Substitutions in a minibinder against PhnG

The target was the phosphonate C-P lyase system protein PhnG from Kyrpidia: MNSERRTRILQTVPMERLSAWVDEVGRLGDVRWIKPARPGLVMMRARETVRQEEFYVGEIHVCESTVSVDGEWGYGVAMGNQPERADGLAVLDAVFHSSQEKWKSLVREIEDWLVAEEARQEEAWRKEFALVRRSRVDFEMMDEEDGGLDGRSTI

The starting design was a helical minibinder of 65 residues: HRRREFEFDLAELRREAEKHPEVGRFVIRMLKENFGITPEEIASDPEAQALAIERFEELLEYLRQ

Computed backbone of the complex, before any changes:
């Protein structure tokens, strides 16, 4: 599983599970905060369902955190006022990018959860896509194609 | 304001990025992984570029403490 997919899937992790993993990291490693969780604004992108082009639609309030775990930097972000979630995600991000052998067991445990969560999300996507397809008459009148666009020239 | 400052300081920030490649790699990685912002977008989209520079400057300030 690549890093972008891992990060995206982890956004849904229950806080109880996240906290347990973070506690384990704190027991096995040296966690140092570069920038503890604090309010911020980030650009929100929306994908137009007809053309499948991404647009910047505004800024949303988040909590952002940057951490070091045994010298490896990690970043976490959580929507709204969720500083503990942002901190925890940053800790896991550092661990995932670490090459140290001591994280191997924890990484495997988190990856097992990620595989299961990805499967749940894919099933939900298929059900939601079927509903959207039945209801997309209004957007098809805009003469745009669905998600398979490969002509993103400015990428 | 932020767009104006970005345009003024861009050349200096590029020189700083060359001195601290690990910071730049981290910023590019975190933007792509968390916001889907690609390096190509950072190069071509003023809003994406401003966000990347802001994050880079924040981390440089931390390292200089």

The site on PhnG was a set of strands bordered by helices. The strands offered aromatic and aliphatic surface at Trp73, Tyr75, Val77, Val42 and Ile34, while the helices presented polar groups at Ser3, Glu4, Asp93 and His97. The binder's second helix spanned both regions, and its fourth helix lay against the strands, forming salt bridges with target Lys35 and Glu64.

All structures and binding outcomes described here were computed, and none was measured. Each mutant was made from the best design so far, called the incumbent, and compared with it.

1. The first mutant combined Val23→Phe in the second helix with Ile37→Trp in the following loop. Val23 had rested against target Trp73, while Ile37 only grazed target Arg45. Predicted affinity decreased, and the starting design was kept. The mutant could not be placed reliably on the target. One or both aromatic rings may have been too bulky, but their effects were not separated.

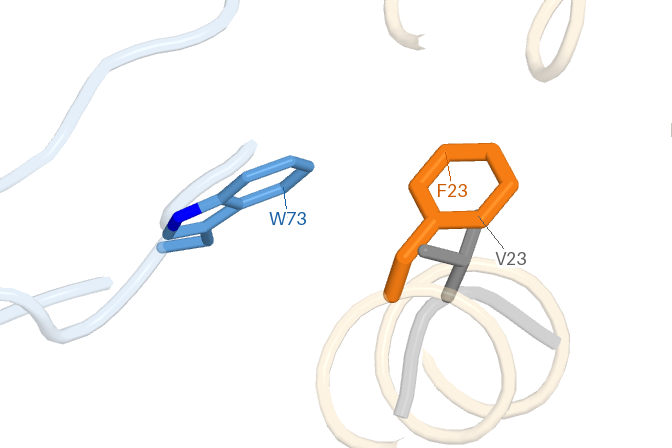
Val23→Phe beside target Trp73, with the old side chain in gray, the new one in orange and the target in blue. These views use one predicted model apiece and draw its polar contacts as dashes; the description keeps to bonds found in a majority of the models.

2. Arg2→Tyr, Lys32→Ile and Ser44→Arg were made together. Lys32, in the second helix, had formed a salt bridge with target Glu4, and the other two had no lasting contact with PhnG. The calculation strongly disfavored this mutant, and it was dropped. No dependable binding mode emerged. Isoleucine cannot pair with a carboxylate, so loss of the salt bridge was a plausible cause, though either accompanying substitution could have contributed.

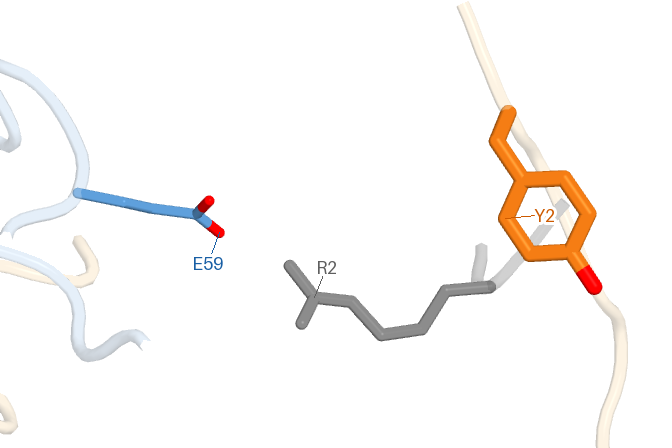
Arg2→Tyr near target Glu59, overlaid on the earlier design's pose.

3. Thr38→Ser removed a methyl group from a loop residue that did not consistently touch the target. This was predicted to impair binding severely, so threonine stayed. The complex became uncertain, and the contacts did not explain why. Threonine's branched side chain may have helped to shape the binder's own loop.

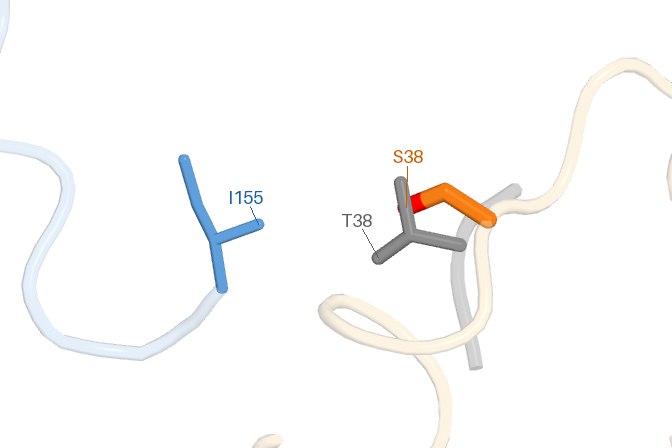
Thr38→Ser near target Ile155, overlaid on the earlier design's pose.

4. Arg29→Gln altered the second helix. The arginine had formed a salt bridge with target Asp93, donated a hydrogen bond to the backbone of target Trp73, and both packed against and hydrogen-bonded to target His97. Predicted affinity decreased sharply, leaving the incumbent in place. No new contacts could be assigned with confidence. Glutamine can donate hydrogen bonds, but it probably lacked the reach and positive charge needed to serve these partners together.

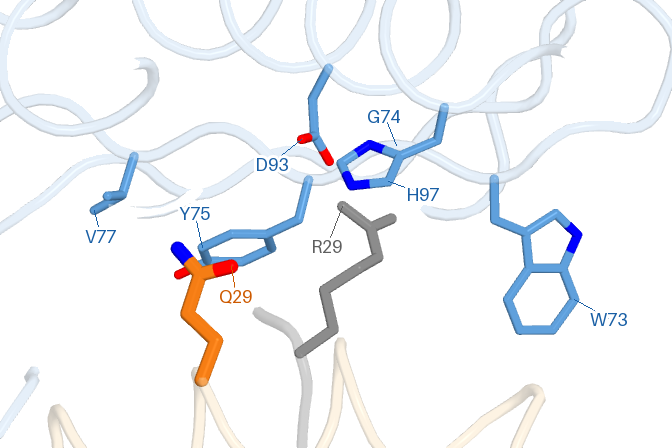
Arg29→Gln on the earlier design's pose, among target Trp73, Tyr75, Asp93 and His97.

5. Glu40→Asp shortened an acidic side chain in the third helix that had no regular partner on the target. Predicted affinity was essentially unchanged, and the substitution was not adopted. The binder shifted on the site, but Asp40 found no stable partner either. With the charge preserved and no contact at stake, length seemed to matter little.

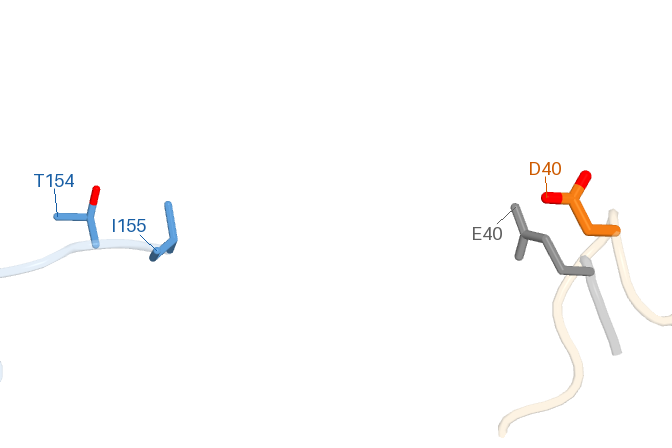
Glu40→Asp with target Thr154 and Ile155.

6. Asn34→His changed a second-helix residue that had packed against target Tyr75 and Val77. The calculation favored it, and this mutant became the incumbent. His34 kept the contact with target Tyr75 as the binder repositioned. Elsewhere, binder Leu59 reached target Thr66 and binder Tyr62 hydrogen-bonded to target Arg38, although binder Glu33 left target Glu4 and binder Arg55 approached the like charge of target Lys35. The imidazole ring may have suited this border between aromatic and polar surface, with part of the benefit coming from the new seating.

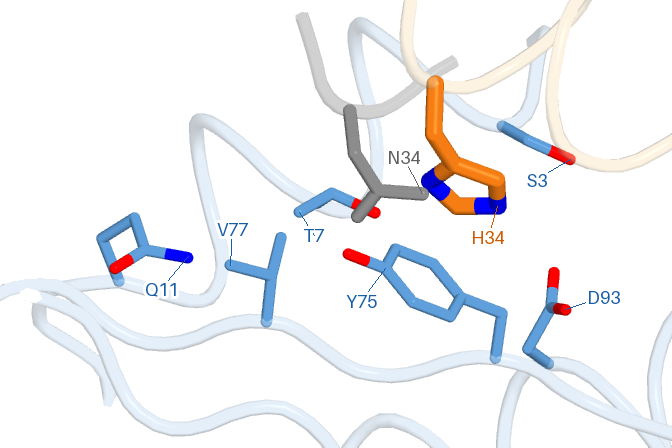
Asn34→His among target Thr7, Tyr75, Val77 and Asp93.

7. Glu33→Leu was paired with Leu63→Lys. Glu33 had hydrogen-bonded to target Ser3 and His97 while lying near the negative charge of target Asp93. Leu63, in the fourth helix, had touched target Ile34 and Trp73. The pair was predicted to impair binding greatly and was discarded. The model gave no trustworthy complex. Any relief from charge repulsion was perhaps outweighed by lost hydrogen bonds, by poorer packing at binder position 63, or by both.

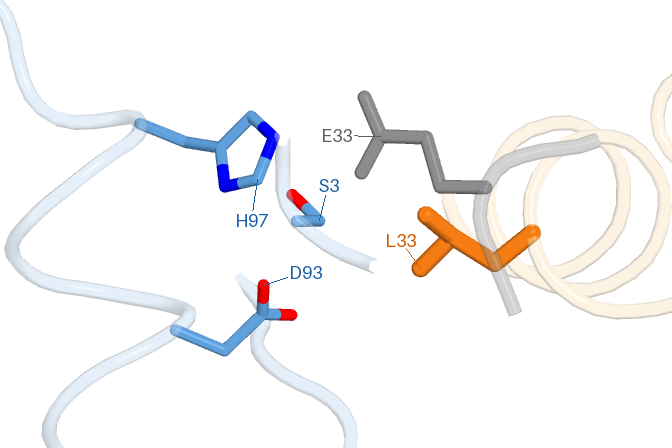
Glu33→Leu on the earlier design's pose, with target Ser3, Asp93 and His97.

8. This mutant carried Phe35→Leu, Glu47→Arg and Tyr62→Ala. Phe35 had lain against target Val42 and Tyr75, Glu47 had no persistent contact, and Tyr62 had touched target Ile34 and Lys35 while hydrogen-bonding to target Arg38. The calculation showed no clear preference, so the incumbent remained. In a shifted pose, Leu35 retained target Val42, Arg47 met target Tyr56, and Ala62 retained target Ile34. Binder His34 also gained a hydrogen bond to target Asp93, and binder Ile37 reached target Met43. These gains may have offset the contacts given up by the aromatic rings.

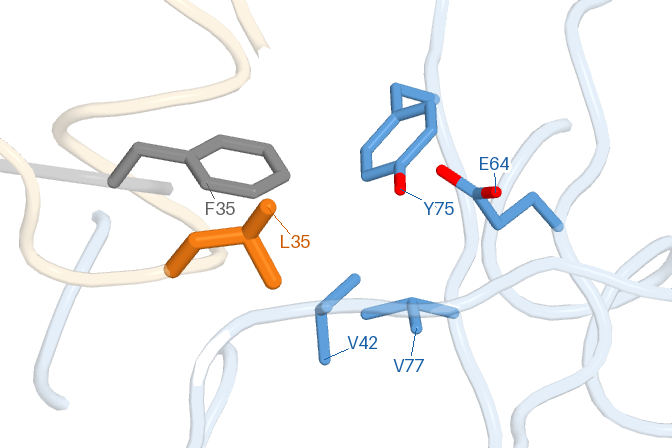
Phe35→Leu with target Val42, Glu64, Tyr75 and Val77.

9. Met30→Tyr replaced a second-helix side chain that had leaned on target Tyr75. A large decrease in predicted affinity followed, and methionine was retained. The binder's placement was no longer well defined. Flexible methionine can mold itself to an aromatic surface, whereas a rigid tyrosine ring may not have fitted between helix and sheet.

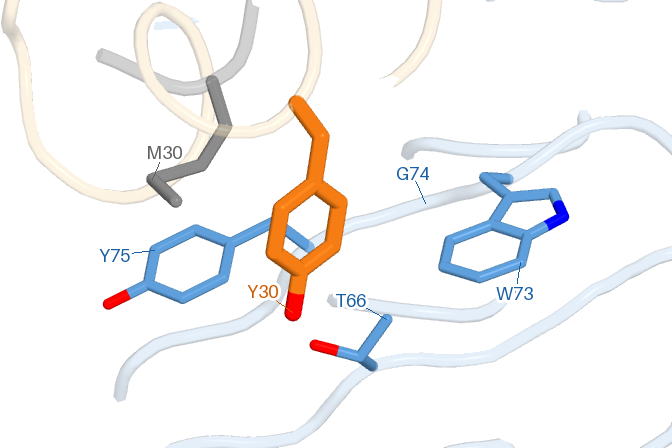
Met30→Tyr on the earlier design's pose, facing target Thr66, Trp73, Gly74 and Tyr75.

10. Glu22→Lys and Gly36→Arg each added positive charge. Glu22 had contacted target Trp73, and Gly36, in the loop after the second helix, had just brushed target Arg45. The mutant was heavily disfavored by the calculation and set aside. It yielded no reliable pose. The new arginine might have repelled target Arg45 or strained a turn that needed glycine, but the charge reversal at binder position 22 could also have been responsible.

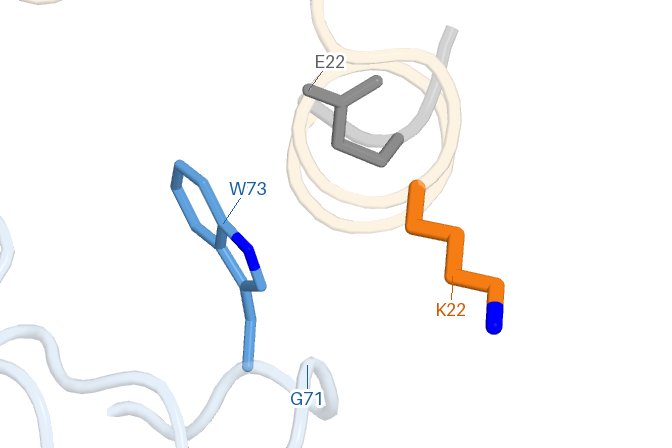
Glu22→Lys on the earlier design's pose, near target Gly71 and Trp73.

11. Arg29→Leu came with Tyr62→Phe. Arg29 had linked target Trp73, Asp93 and His97, while Tyr62 had packed against target Ile34 and Lys35 and hydrogen-bonded to target Arg38. Predicted affinity decreased steeply, and neither substitution was kept. The interface could not be modelled with confidence. Both changes removed hydrogen-bonding groups, so this mutant alone could not show which mattered.

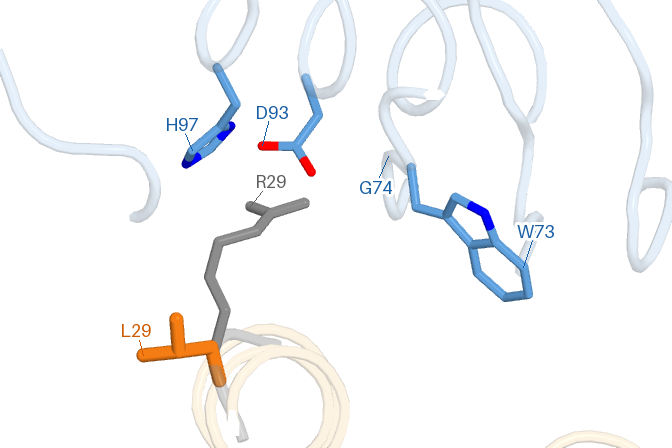
Arg29→Leu on the earlier design's pose, with target Trp73, Gly74, Asp93 and His97.

12. Arg29→Leu was then made alone, at the same junction of target Trp73, Asp93 and His97. It was predicted to impair binding severely, and arginine stayed. Again there was no credible pose. This substitution was therefore sufficient for a large predicted loss without Tyr62→Phe. Taken with the glutamine mutant, it suggested that neither neutral polarity nor hydrophobic packing could replace the charged guanidinium group.

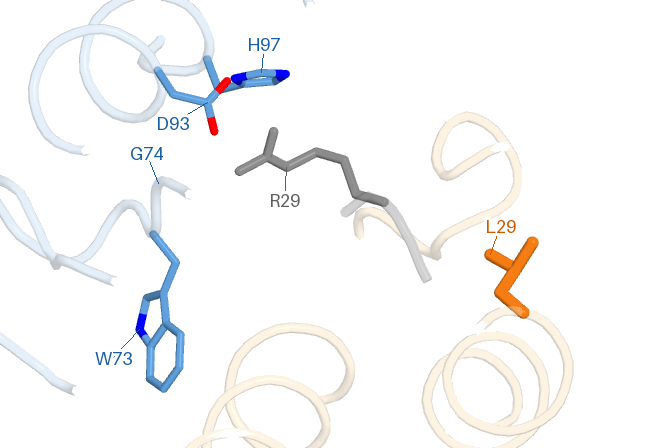
Target Trp73, Gly74, Asp93 and His97 around binder Arg29→Leu, overlaid on the earlier design's pose.

13. His34→Ile, Phe35→His and Tyr62→Leu were combined. His34 and Phe35 had shared target Tyr75, with Phe35 also touching target Val42, and Tyr62 had engaged target Ile34, Lys35 and Arg38. The calculation strongly disfavored the combination, and the incumbent stood. The new contacts were too uncertain to describe. A polar histidine may have been poorly suited to the nonpolar patch at target Val42, although no single substitution could be blamed.

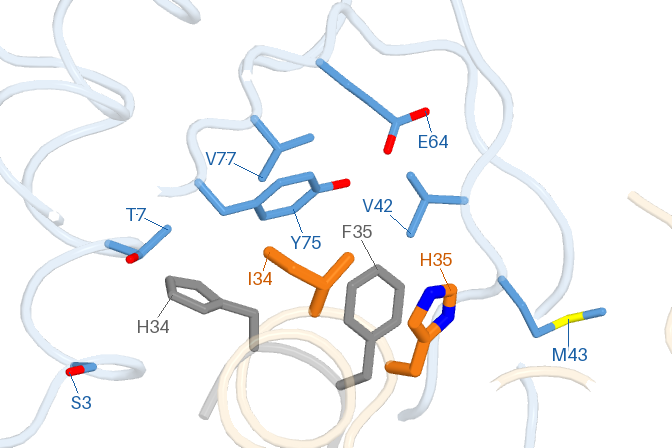
Phe35→His and His34→Ile with target Thr7, Val42, Met43, Tyr75 and Val77.

14. Phe35→Leu returned, this time with Leu63→Glu. Phe35 had contacted target Val42 and Tyr75, and Leu63 had contacted target Ile34 and Trp73. Predicted affinity increased, and both substitutions joined His34 in the new incumbent. With the binder shifted, Leu35 nestled among target Val42, Met44, Tyr75 and Val77, and its backbone hydrogen-bonded to that of target Arg45. Glu63 kept only target Trp73. Binder Lys32 and Glu33 settled against target Glu4 and binder His34 against target Thr7, while the hydrogen bond to target Ser3 and the contact between binder Leu59 and target Thr66 were lost. Leucine may have let the helix end sit closer to the sheet. However, it had brought no net gain in mutant 8, so any benefit seemed to depend on the accompanying substitutions.

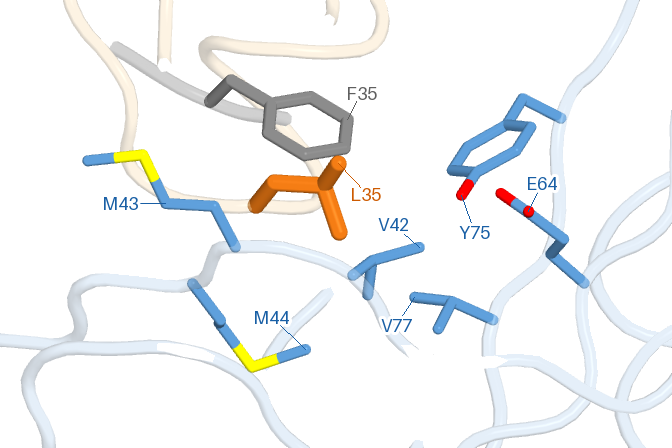
Phe35→Leu among target Val42, Met43, Met44, Tyr75 and Val77.

15. Arg29→Asn and Glu58→Asp shortened two side chains. Arg29 had still held target Trp73, Asp93 and His97, and Glu58, in the fourth helix, had formed a salt bridge with target Arg38. Together they were predicted to impair binding greatly, so neither was carried forward. No convincing complex was obtained. The earlier replacements of Arg29 made its loss the likely cause, leaving the effect of Asp58 unknown.

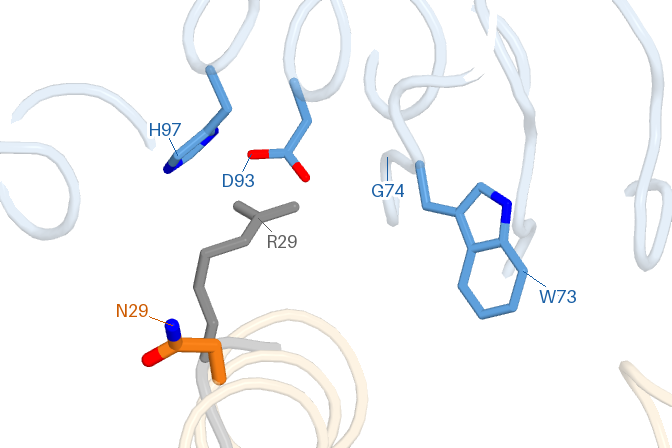
Arg29→Asn on the earlier design's pose, beside target Trp73, Gly74, Asp93 and His97.

16. Leu51→Phe, Arg55→Lys and Tyr62→Ala all lay in the fourth helix. Leu51 had only skimmed target Met43, Arg55 had paired with target Glu64 near the like charge of target Arg38, and Tyr62 had rested on target Ile34. This mutant was predicted to improve binding and became the incumbent. Phe51 packed against target Val42 and Met43, Lys55 kept the same charged neighbors, and Ala62 touched target Ile34 and Lys35. Binder Leu59 regained target Thr66, though binder Glu58 came near the like charge of target Glu64. The phenyl ring probably covered more nonpolar surface, and alanine may have allowed a closer approach, but the individual contributions were not isolated.

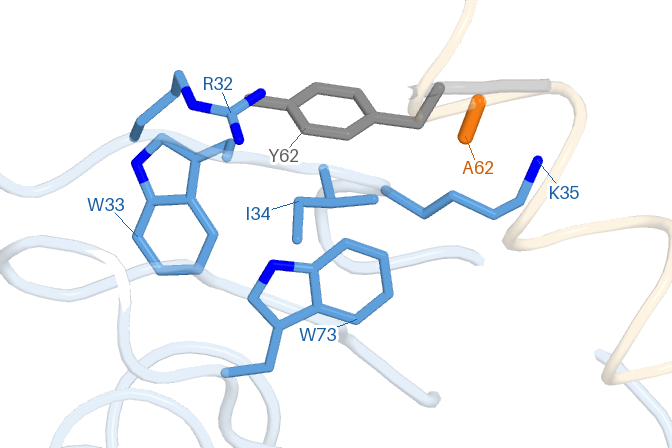
Tyr62→Ala with target Arg32, Trp33, Ile34, Lys35 and Trp73.

17. Asp45→Asn neutralized a binder loop residue that had no stable target contact in the incumbent. The calculation disfavored it, and aspartate was kept. Asn45 likewise found no partner, but the backbone hydrogen bond between binder Leu35 and target Arg45 disappeared. The effect was therefore probably indirect, perhaps acting through the shape of the loop.

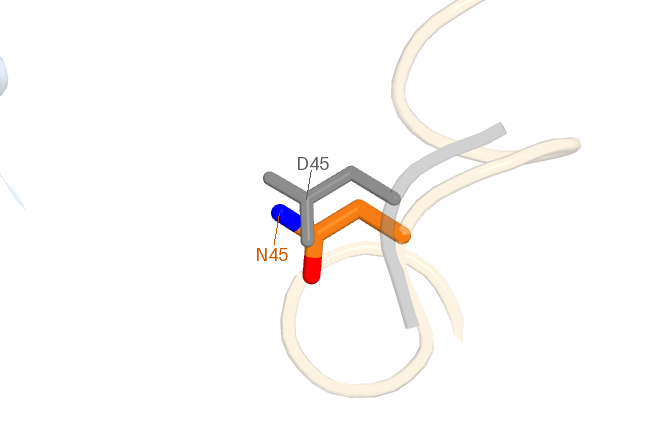
Asp45→Asn, with no target residue near enough to be drawn.

18. Glu18→Lys reversed a charge in the first helix, at a position with no sustained contact with PhnG. Predicted affinity decreased, and the incumbent was retained. Lys18 also stayed off the target, while binder Glu58 gained a salt bridge to target Lys35. These contacts did not account for the result.

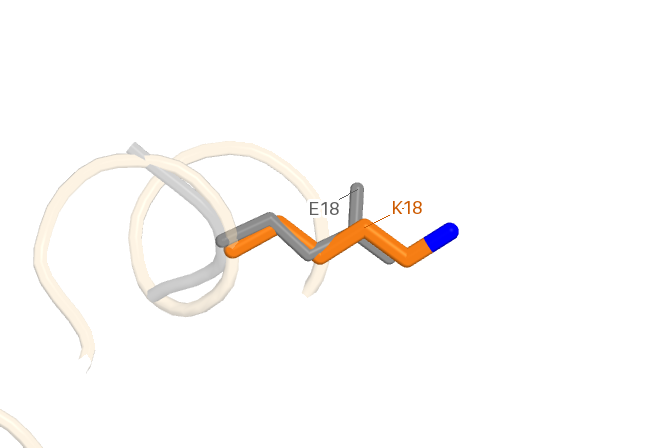
Glu18→Lys, with no target residue within drawing range.

The best design overall was mutant 16: HRRREFEFDLAELRREAEKHPEVGRFVIRMLKEHLGITPEEIASDPEAQAFAIEKFEELLEAERQ

It carried Asn34→His, Phe35→Leu, Leu51→Phe, Arg55→Lys, Tyr62→Ala and Leu63→Glu. The calculation favored it over the starting design by a wide margin, and its interface was modelled with confidence.

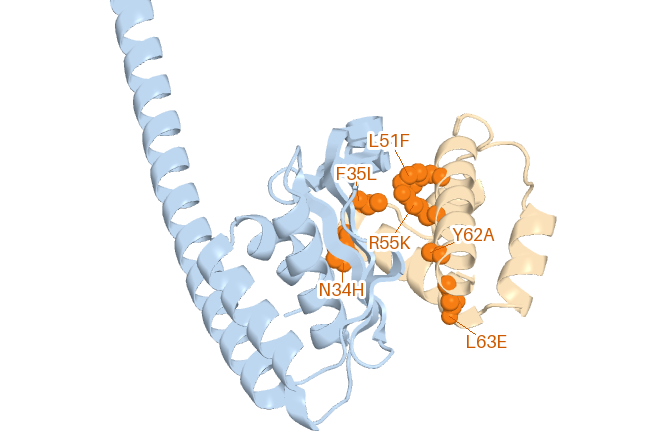
The whole final complex, with the target in pale blue, the binder in pale orange and the side chains that differ from the start as orange spheres.

Against PhnG, the predictions favored an interface built around the binder's second helix. The clearest preference was for arginine at position 29, joining target Asp93, His97 and the backbone of Trp73. Nonpolar Val23, Phe26 and Met30 of the binder covered target Trp73 and Tyr75, while binder Glu33 hydrogen-bonded to target His97. Histidine was preferred to asparagine at binder position 34, where it ultimately touched target Thr7 and Tyr75 and hydrogen-bonded to target Asp93.

Across the strands, the favored combinations placed binder Leu35 against target Val42, Tyr75 and Val77, with a backbone hydrogen bond to target Arg45, and aromatic Phe51 over target Val42 and Met43. Binder Lys55 and Glu58 supplied charges complementary to target Glu64 and Arg38. Binder Leu59 packed against target Thr66 and Trp73, while a small residue sufficed at position 62 and glutamate was accommodated at 63. The substitutions in this region were supported only as groups.

The predictions argued against replacing binder Arg29 with a shorter, neutral residue or putting tyrosine at position 30. Less certainly, because other substitutions came along, they discouraged bulky residues at binder positions 23, 36 and 37, nonpolar ones at 32 and 33, and a polar one at 35. They also favored keeping binder Thr38, Asp45 and Glu18, where substitutions lowered predicted affinity even though no steady target contact was involved.